The target is thymidylate kinase from Campylobacter jejuni subsp. doylei.

Target sequence: MYVVFEGIDCVGKSTQISLLKEIYKDAIFTLEPGGTELGKHLREILLNKTHPISKRAELLLFLADRAQHFEEILKTNQNKLIISDRSFISGMAYAKDFENDLLFTLNSFALEDFFPQKIIFLKGDENLIQERLSQKELDSIEKRGIEYFLSVQDKLKKVLHFLKEKISIEILTLDAKESKEKLHQQIKEFLQ

Starting minibinder: MSLDYSAKAAMRALLELYSEHEEALRNGESEKALELAQIMRRIYKDFSGGDDDDFIAFLYAQQ

In silico complex, binder last:
């Protein structure tokens, strides 16, 4: 069963994944991008740019990493529980300059149609994001930072809505304000 | 440093450095671009708890 965690950086995905590692000892825990040797090299190119790289070229680099990750990790473990920190869903959300139909087609090719069956979406509101960015009052720069996280979360929601019309998926949407223990219990029930 | 003050300073620094980084790339100032990228990378990871891939996604989204 291929399961993915989605959500912005400050919603506690890694905490919940760590709790599952204590229970599902035989599950495959992975992440995207960067889970392969090829992915390490592609990450290096993107972190250490010396020249502008077009958005189309960057998209193709991310897709190359995804195709390699499928071949090495997903394809070889299809009969196990796979729990991934992010997936092609995040990839689609970050590639905002491209149409969802195009992105879906490209990811369909890269994954050989091996899509996640279950998605755990941790969602925060403005107050949660503001608290985790540790702000009492906001200036214009801080508002842009919060707007960034909110915009990524909104794009994730739109991608999930689009995917429900394209593939068979189950989505558990969770409020990141809930306690660590309550979120963990809901996730366990969803994975049963 | 308090979590509140640290997060404010980090996001401000990231957004200001982003403009300088993009200008350095456009001007072919490769060493400056690399130095700015390394500074932003450290700031992003310390403040957000994100990894390198979260940082790459952050930069991609700022355009």
């Amino acid at each position: 069963m291929y399961v993915v965690f989605e959500g912005i950086d400050c919603v506690g995905k890694s905490t919940q994944i760590s709790l599952l590692k204590e229970i599902y000892k035989d599950a495959i825990f992975t992440l995207e991008p960067g889970g392969t040797e090829l992915g390490k090299h592609l990450r290096e190119i993107l972190l250490n740019k010396t020249h502008p790289i077009s958005k189309r070229a960057e998209l193709l680099l991310f897709l190359a990493d995804r195709a390699q990750h499928f071949e090495e990790i997903l394809k070889t473990n299809q009969n196990k529980l796979i729990i991934s920190d992010r997936s092609f869903i995040s990839g689609m959300a970050y590639a905002k300059d491209f149409e969802n139909d195009l992105l879906f087609t490209l990811n369909s090719f890269a994954l050989e149609d091996f899509f996640p069956q279950k998605i755990i979406f941790l969602k925060g509101d403005e107050n949660l994001i503001q608290e985790r960015l540790s702000q009492k009052e906001l200036d214009s720069i801080e508002k842009r930072g919060i707007e960034y996280f909110l915009s990524v979360q909104d794009k994730l929601k739109k991608v999930l809505h689009f995917l429900k019309e394209k593939i068979s998926i189950e989505i558990l949407t969770l409020d990141a304000k809930e306690s660590k223990e309550k979120l963990h219990q809901q996730i366990k029930e969803f994975l049963q | 440093m308090s979590l509140d003050y640290s997060a404010k300073a980090a996001m401000r620094a990231l957004l200001e450095l982003y403009s300088e980084h993009e200008e350095a790339l456009r001007n072919g100032e490769s060493e400056k671009a690399l130095e700015l990228a390394q500074i932003m990378r450290r700031i992003y990871k310390d403040f957000s708890g994100g990894d390198d891939d979260d940082f790459i996604a952050f930069l991609y989204a700022q355009q």

All structures and effects on binding described here are computed predictions, not measurements.

## Variant 1: Ala7Thr

What does Ala7Thr do in the binder's N-terminal loop? It is predicted to be harmless but no help, so the starting design remains the template, the best design so far. Neither version has a reliable placement on the target, leaving no contacts to compare.

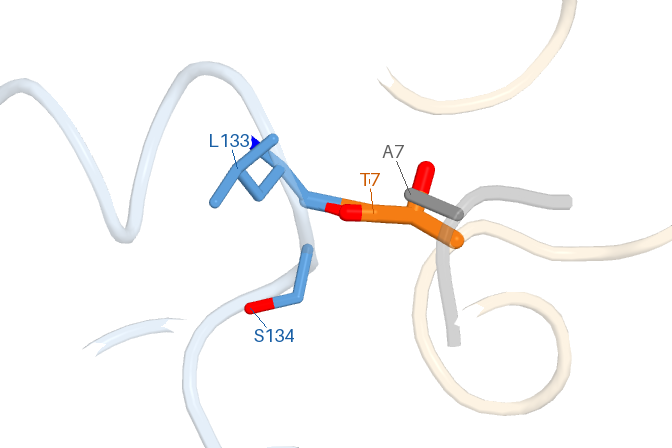
Ala7Thr, with the old side chain in gray, the new one in orange, and target residues Leu133 and Ser134 in blue. Here and below, any dashes link polar atoms that lie close in one sampled model; a bond that most other predictions lack is treated as absent in the text.

## Variant 2: Glu16Gln

Does removing a negative charge from the binder's first helix with Glu16Gln matter? The variant ranks about level with the template and is not kept. With or without the charge, the binder's position is uncertain.

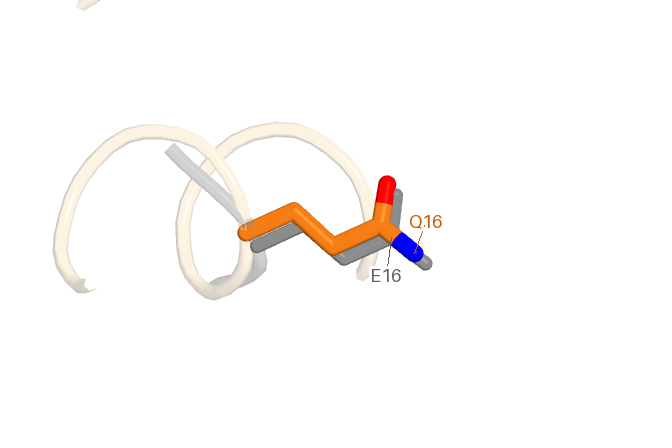
Glu16Gln, with the old binder overlaid on the new pose and no target residue near enough to draw.

## Variant 3: Ala37Trp

How does Ala37Trp fare in the binder's second helix? The calculation disfavors it, and alanine stays. Tryptophan needs much more room, but neither complex is modelled reliably enough to show whether bulk is the cause.

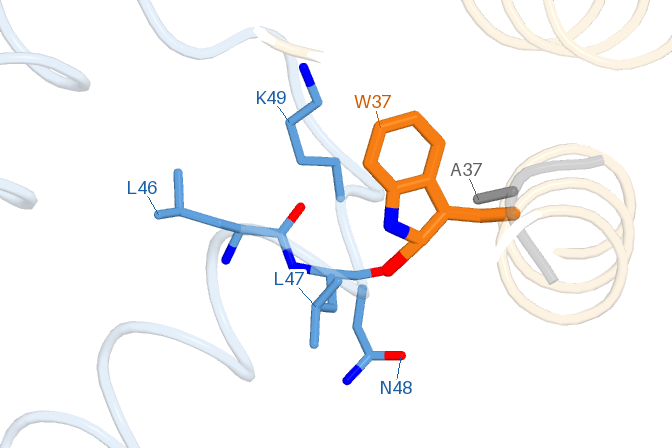
Ala37Trp with target residues Leu46, Leu47, Asn48 and Lys49.

## Variant 4: Asp54Pro

What follows from Asp54Pro in the binder's third helix? The ranking hardly moves, and the template stands. Proline removes a charge and constrains the backbone, but with both placements uncertain, the tie says little about what this position needs.

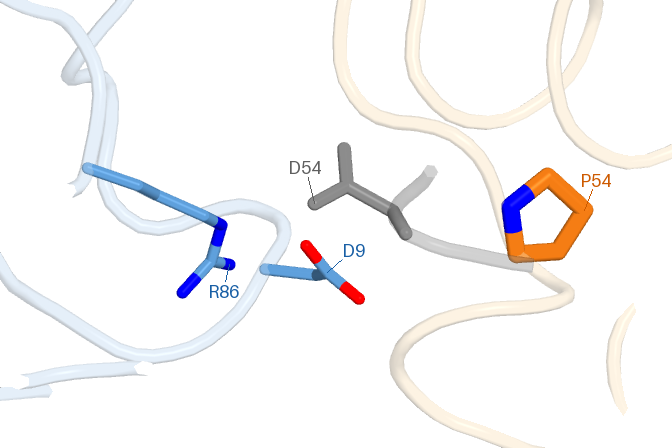
Asp54Pro with target residues Asp9 and Arg86.

## Variant 5: Ala7Ser

Does Ala7Ser, adding a hydroxyl to the binder's N-terminal loop, make a difference? Like threonine, serine is predicted to be harmless, and it is not adopted. There is still no dependable interface to interpret.

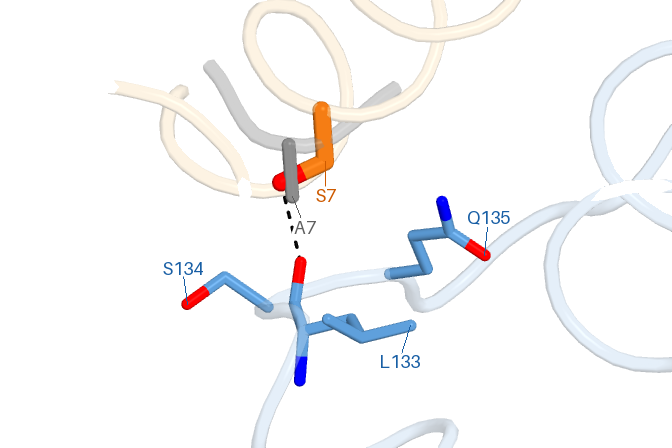
Ala7Ser with target residues Leu133, Ser134 and Gln135.

## Variant 6: Ala57Tyr

How does Ala57Tyr fare in the binder's third helix? It ranks higher and becomes the template. The binder now has a reliable placement, with Tyr57 against the target's Pro33, Phe62, Arg86, Ser90 and Tyr94. A large ring with a polar tip probably fills this partly aromatic, partly polar site as a methyl group cannot.

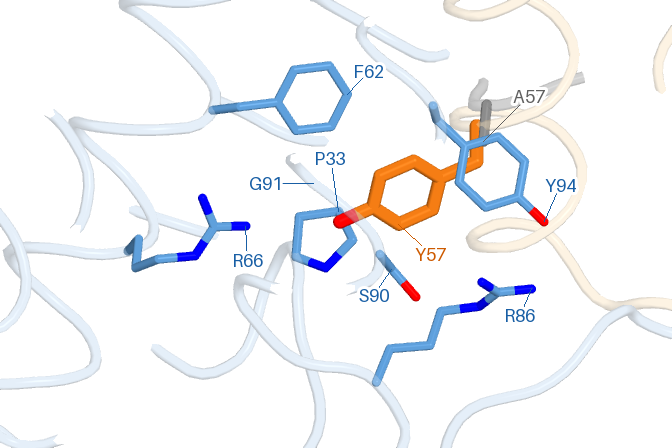
Ala57Tyr with target residues including Pro33, Phe62, Arg86, Ser90 and Tyr94.

## Variant 7: Ala33Glu

What happens when Ala33Glu adds an acid to the binder's second helix? The variant ranks far lower and is dropped. Ala33 only grazes the target's Lys49 and Thr50, yet with glutamate the binder's placement becomes uncertain again. The longer side chain may not fit, despite the opposite charge nearby.

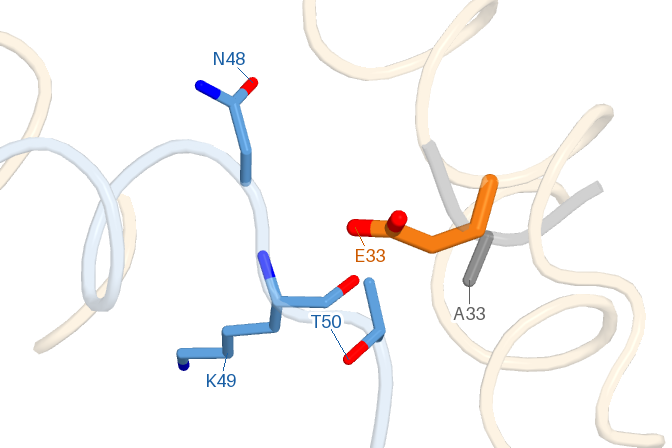
Ala33Glu with target residues Asn48, Lys49 and Thr50.

## Variant 8: Asp53Asn

What comes of Asp53Asn, an amide for an acid in the binder's third helix? The calculation strongly favors it, and it joins Tyr57 in the template. Asp53 rests on the target's Pro33 and forms a salt bridge with its Arg43. Asn53 gives up the bridge, keeps the packing and hydrogen bonds to the target backbone at Glu32 and Pro33. Unlike a carboxylate, an amide can donate hydrogen bonds, which likely explains the gain. Elsewhere, binder Leu34 now meets target Thr50, and binder Ser48 hydrogen bonds to target Asp9.

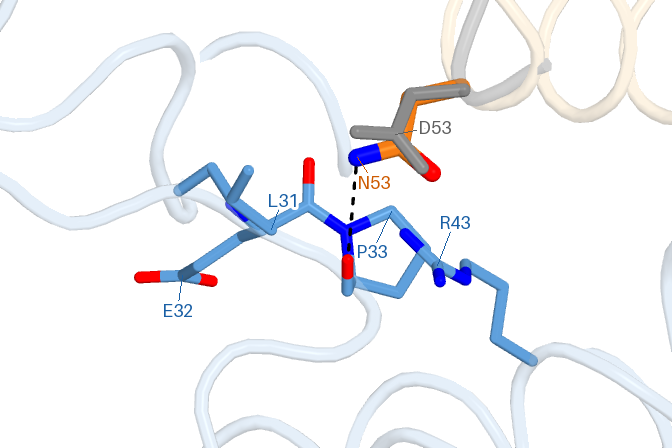
Asp53Asn with target residues Leu31, Glu32, Pro33 and Arg43.

## Variant 9: Gln62Val

Does Gln62Val matter in the binder's C-terminal tail? It is predicted to be harmless, and the template is unchanged. Glutamine brushes the target's Lys96 and Tyr148, and valine only the latter, so little seems at stake. A new contact between binder Lys8 and target Leu138 brings no evident benefit.

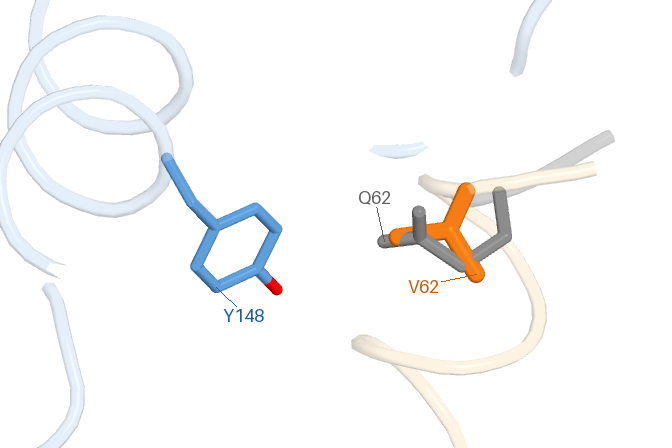
Gln62Val with target residue Tyr148.

## Variant 10: Asp54Val

What if Asp54Val replaces an acid in the binder's third helix with a nonpolar group? The change is predicted to be very harmful, so aspartate stays. Asp54 lies against the like-charged target Asp9 but also forms a salt bridge with target Arg86. Valine touches both without pairing charges, which suggests the bridge outweighs the repulsion.

The binder also shifts. Its first helix gains contacts with target Asp139, Ile141 and Phe149, while its Tyr44 and Ser48 lose interactions with target Asp9, and its Asn53 loses the hydrogen bond to target Glu32.

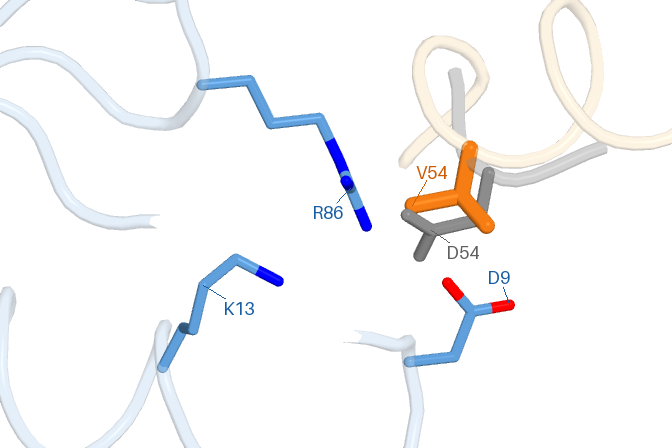
Asp54Val with target residues Asp9, Lys13 and Arg86.

## Variant 11: Ser48Met

How does the binder's second helix take a longer side chain, with Ser48Met? This variant ranks lower and is set aside. Serine's hydrogen bond to target Asp9 gives way to packing against target Phe149. Binder Phe47 loses its hold on target Leu133 and Phe149, and binder Met11 leaves target Tyr148. Methionine may crowd its neighbor, and new contacts from binder Lys8 do not compensate.

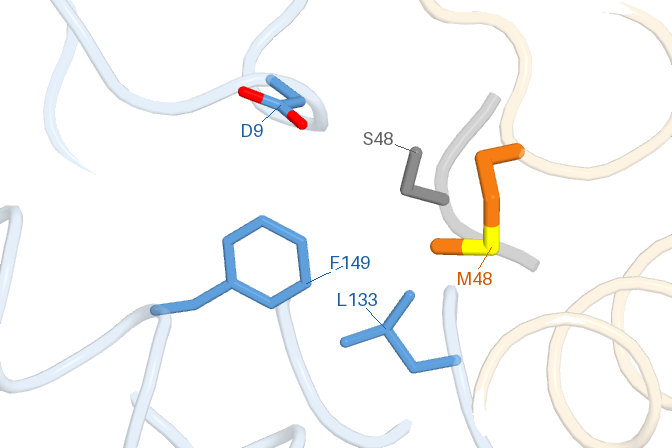
Ser48Met with target residues Asp9, Leu133 and Phe149.

## Variant 12: Ser48Phe

What about a ring at the same binder position, with Ser48Phe? It too is disfavored, and serine remains. Phenylalanine reaches target Leu133 but cannot hydrogen bond to target Asp9, and binder Phe47 and Met11 lose the same contacts as before. Both results suggest that this spot suits a small, polar residue.

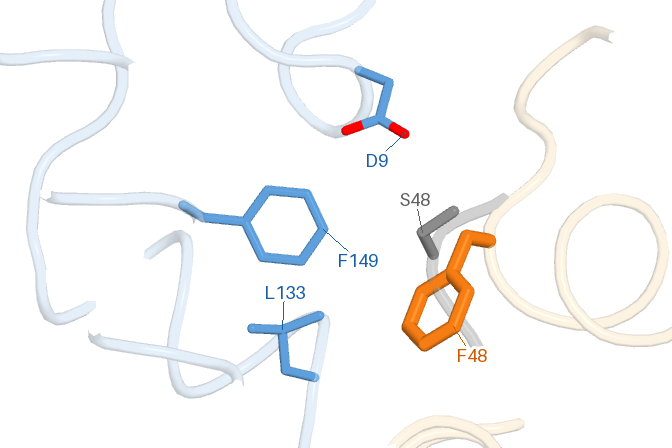
Ser48Phe with target residues Asp9, Leu133 and Phe149.

## Variant 13: Gln63Trp

What does Gln63Trp do at the binder's C terminus? It is predicted to be harmful and is not kept. Gln63 lies along target Lys55, makes a backbone hydrogen bond with it, and hydrogen bonds to target Glu58. Tryptophan instead leans on target Lys96, apparently a poor trade. Binder Lys8 gains contacts, but binder Met11 parts from target Tyr148.

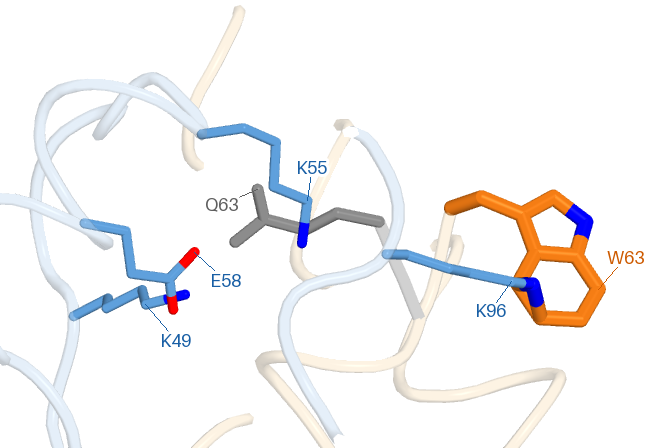
Gln63Trp with target residues Lys49, Lys55, Glu58 and Lys96.

## Variant 14: Gln63Lys

How does a positive charge fare there, with Gln63Lys? The variant ranks about the same, so the template keeps glutamine. The new lysine stays against target Lys55 without either hydrogen bond, suggesting that those bonds contribute little.

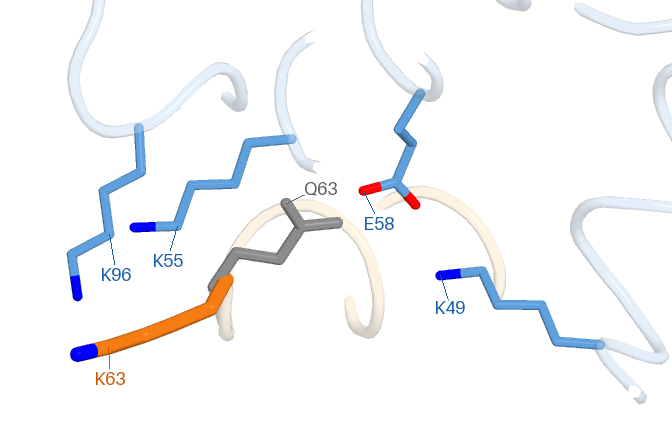
Gln63Lys with target residues Lys49, Lys55, Glu58 and Lys96.

## Variant 15: Gln63Leu

What if Gln63Leu makes the binder's terminal side chain aliphatic? The calculation disfavors it, and the template stands. Like tryptophan, leucine moves from target Lys55 to Lys96, and binder Met11 leaves target Tyr148. Binder Gln62 picks up a backbone hydrogen bond to target Lys55, apparently without making up the loss. A flexible side chain with a polar end seems to suit position 63.

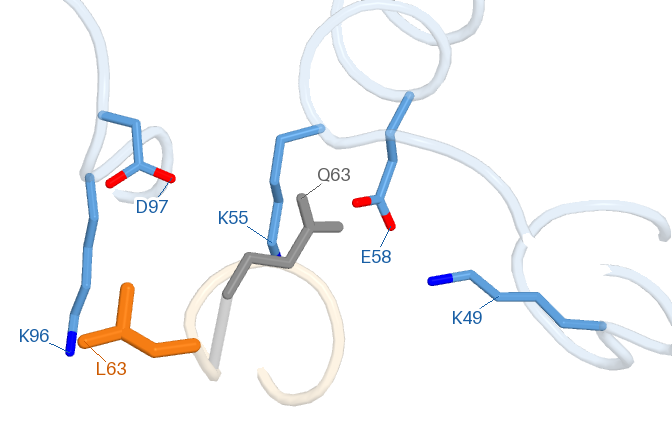
Gln63Leu with target residues Lys49, Lys55, Glu58, Lys96 and Asp97.

## Variant 16: Ala9Gly

Does removing a methyl group from the binder's N-terminal loop with Ala9Gly matter? The change is predicted to be helpful and enters the template. Both residues merely skim target Glu142, so the contacts do not explain the result. Glycine's greater backbone freedom is one possible reason.

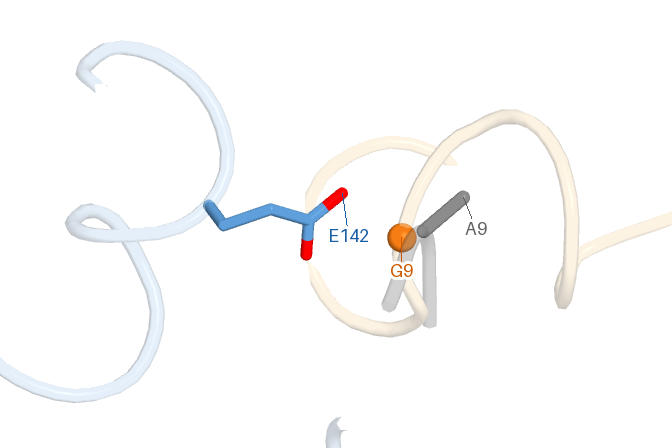
Ala9Gly with target residue Glu142.

## Variant 17: Phe47Glu

What happens when Phe47Glu swaps a ring for an acid in the binder's second helix? The variant ranks lower, and phenylalanine stays. Phe47 nestles among the target's Leu133, Gln135, Gly145 and Phe149, and its backbone hydrogen bonds to that of target Ser134. Glutamate offers only a hydrogen bond to target Gln135, probably too little for this largely nonpolar patch. Binder Met11 and Ile56 also lose their packing against target Tyr148 and Pro33, respectively.

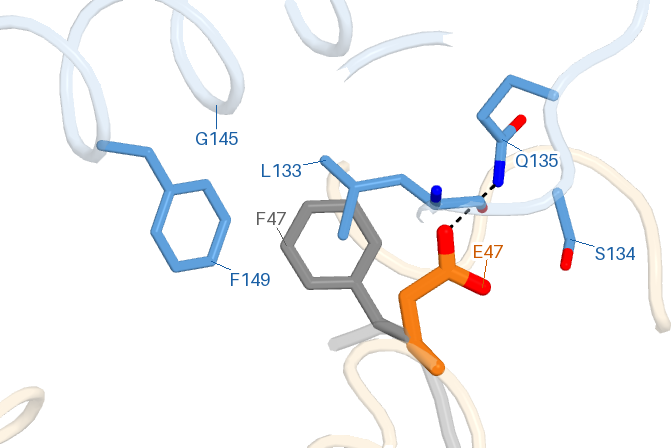
Phe47Glu with target residues Leu133, Ser134, Gln135, Gly145 and Phe149.

## What the predictions favor

The best design overall is Ala9Gly + Asp53Asn + Ala57Tyr, which ranks far higher than the start and has a confidently modelled interface.

Its sequence: MSLDYSAKGAMRALLELYSEHEEALRNGESEKALELAQIMRRIYKDFSGGDDNDFIYFLYAQQ

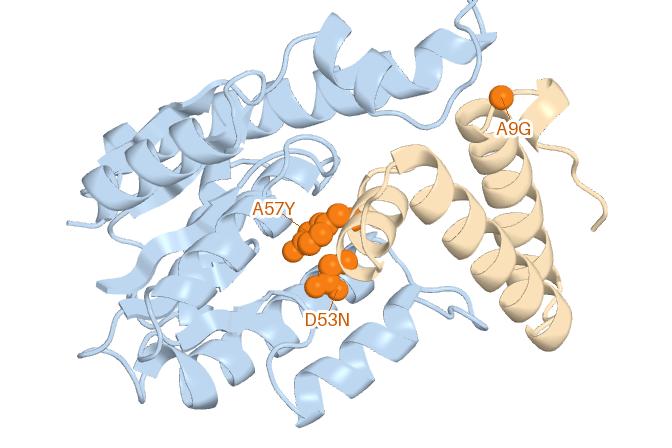
The whole final complex, with the target in pale blue, the binder in pale orange, and side chains that differ from the start as orange spheres.

The binder's third helix carries much of the interface. Here the predictions favor tyrosine at 57, against target Pro33, Phe62 and Tyr94; a neutral amide at 53, for the target backbone; and an acid at 54, paired with target Arg86. Binder Ile56 and Tyr60 add packing around target Phe62, though neither is varied.

In the binder's second helix, the predictions favor an aromatic ring at 47, against target Leu133 and Phe149, and a small hydrogen bond donor at 48, for target Asp9. Toward the binder's ends, they prefer glycine to alanine at 9 and accept glutamine or lysine at 63.

The changes to avoid in the binder are, above all, glutamate at 33 and valine at 54, followed by an acid at 47 and bulky nonpolar side chains at 48 or 63. Tryptophan at 37 is also disfavored, although only tested without a reliable placement. Charge is best judged site by site: the predictions favor keeping the salt bridge at binder position 54, but exchanging the one at 53 for hydrogen bonds to the target backbone.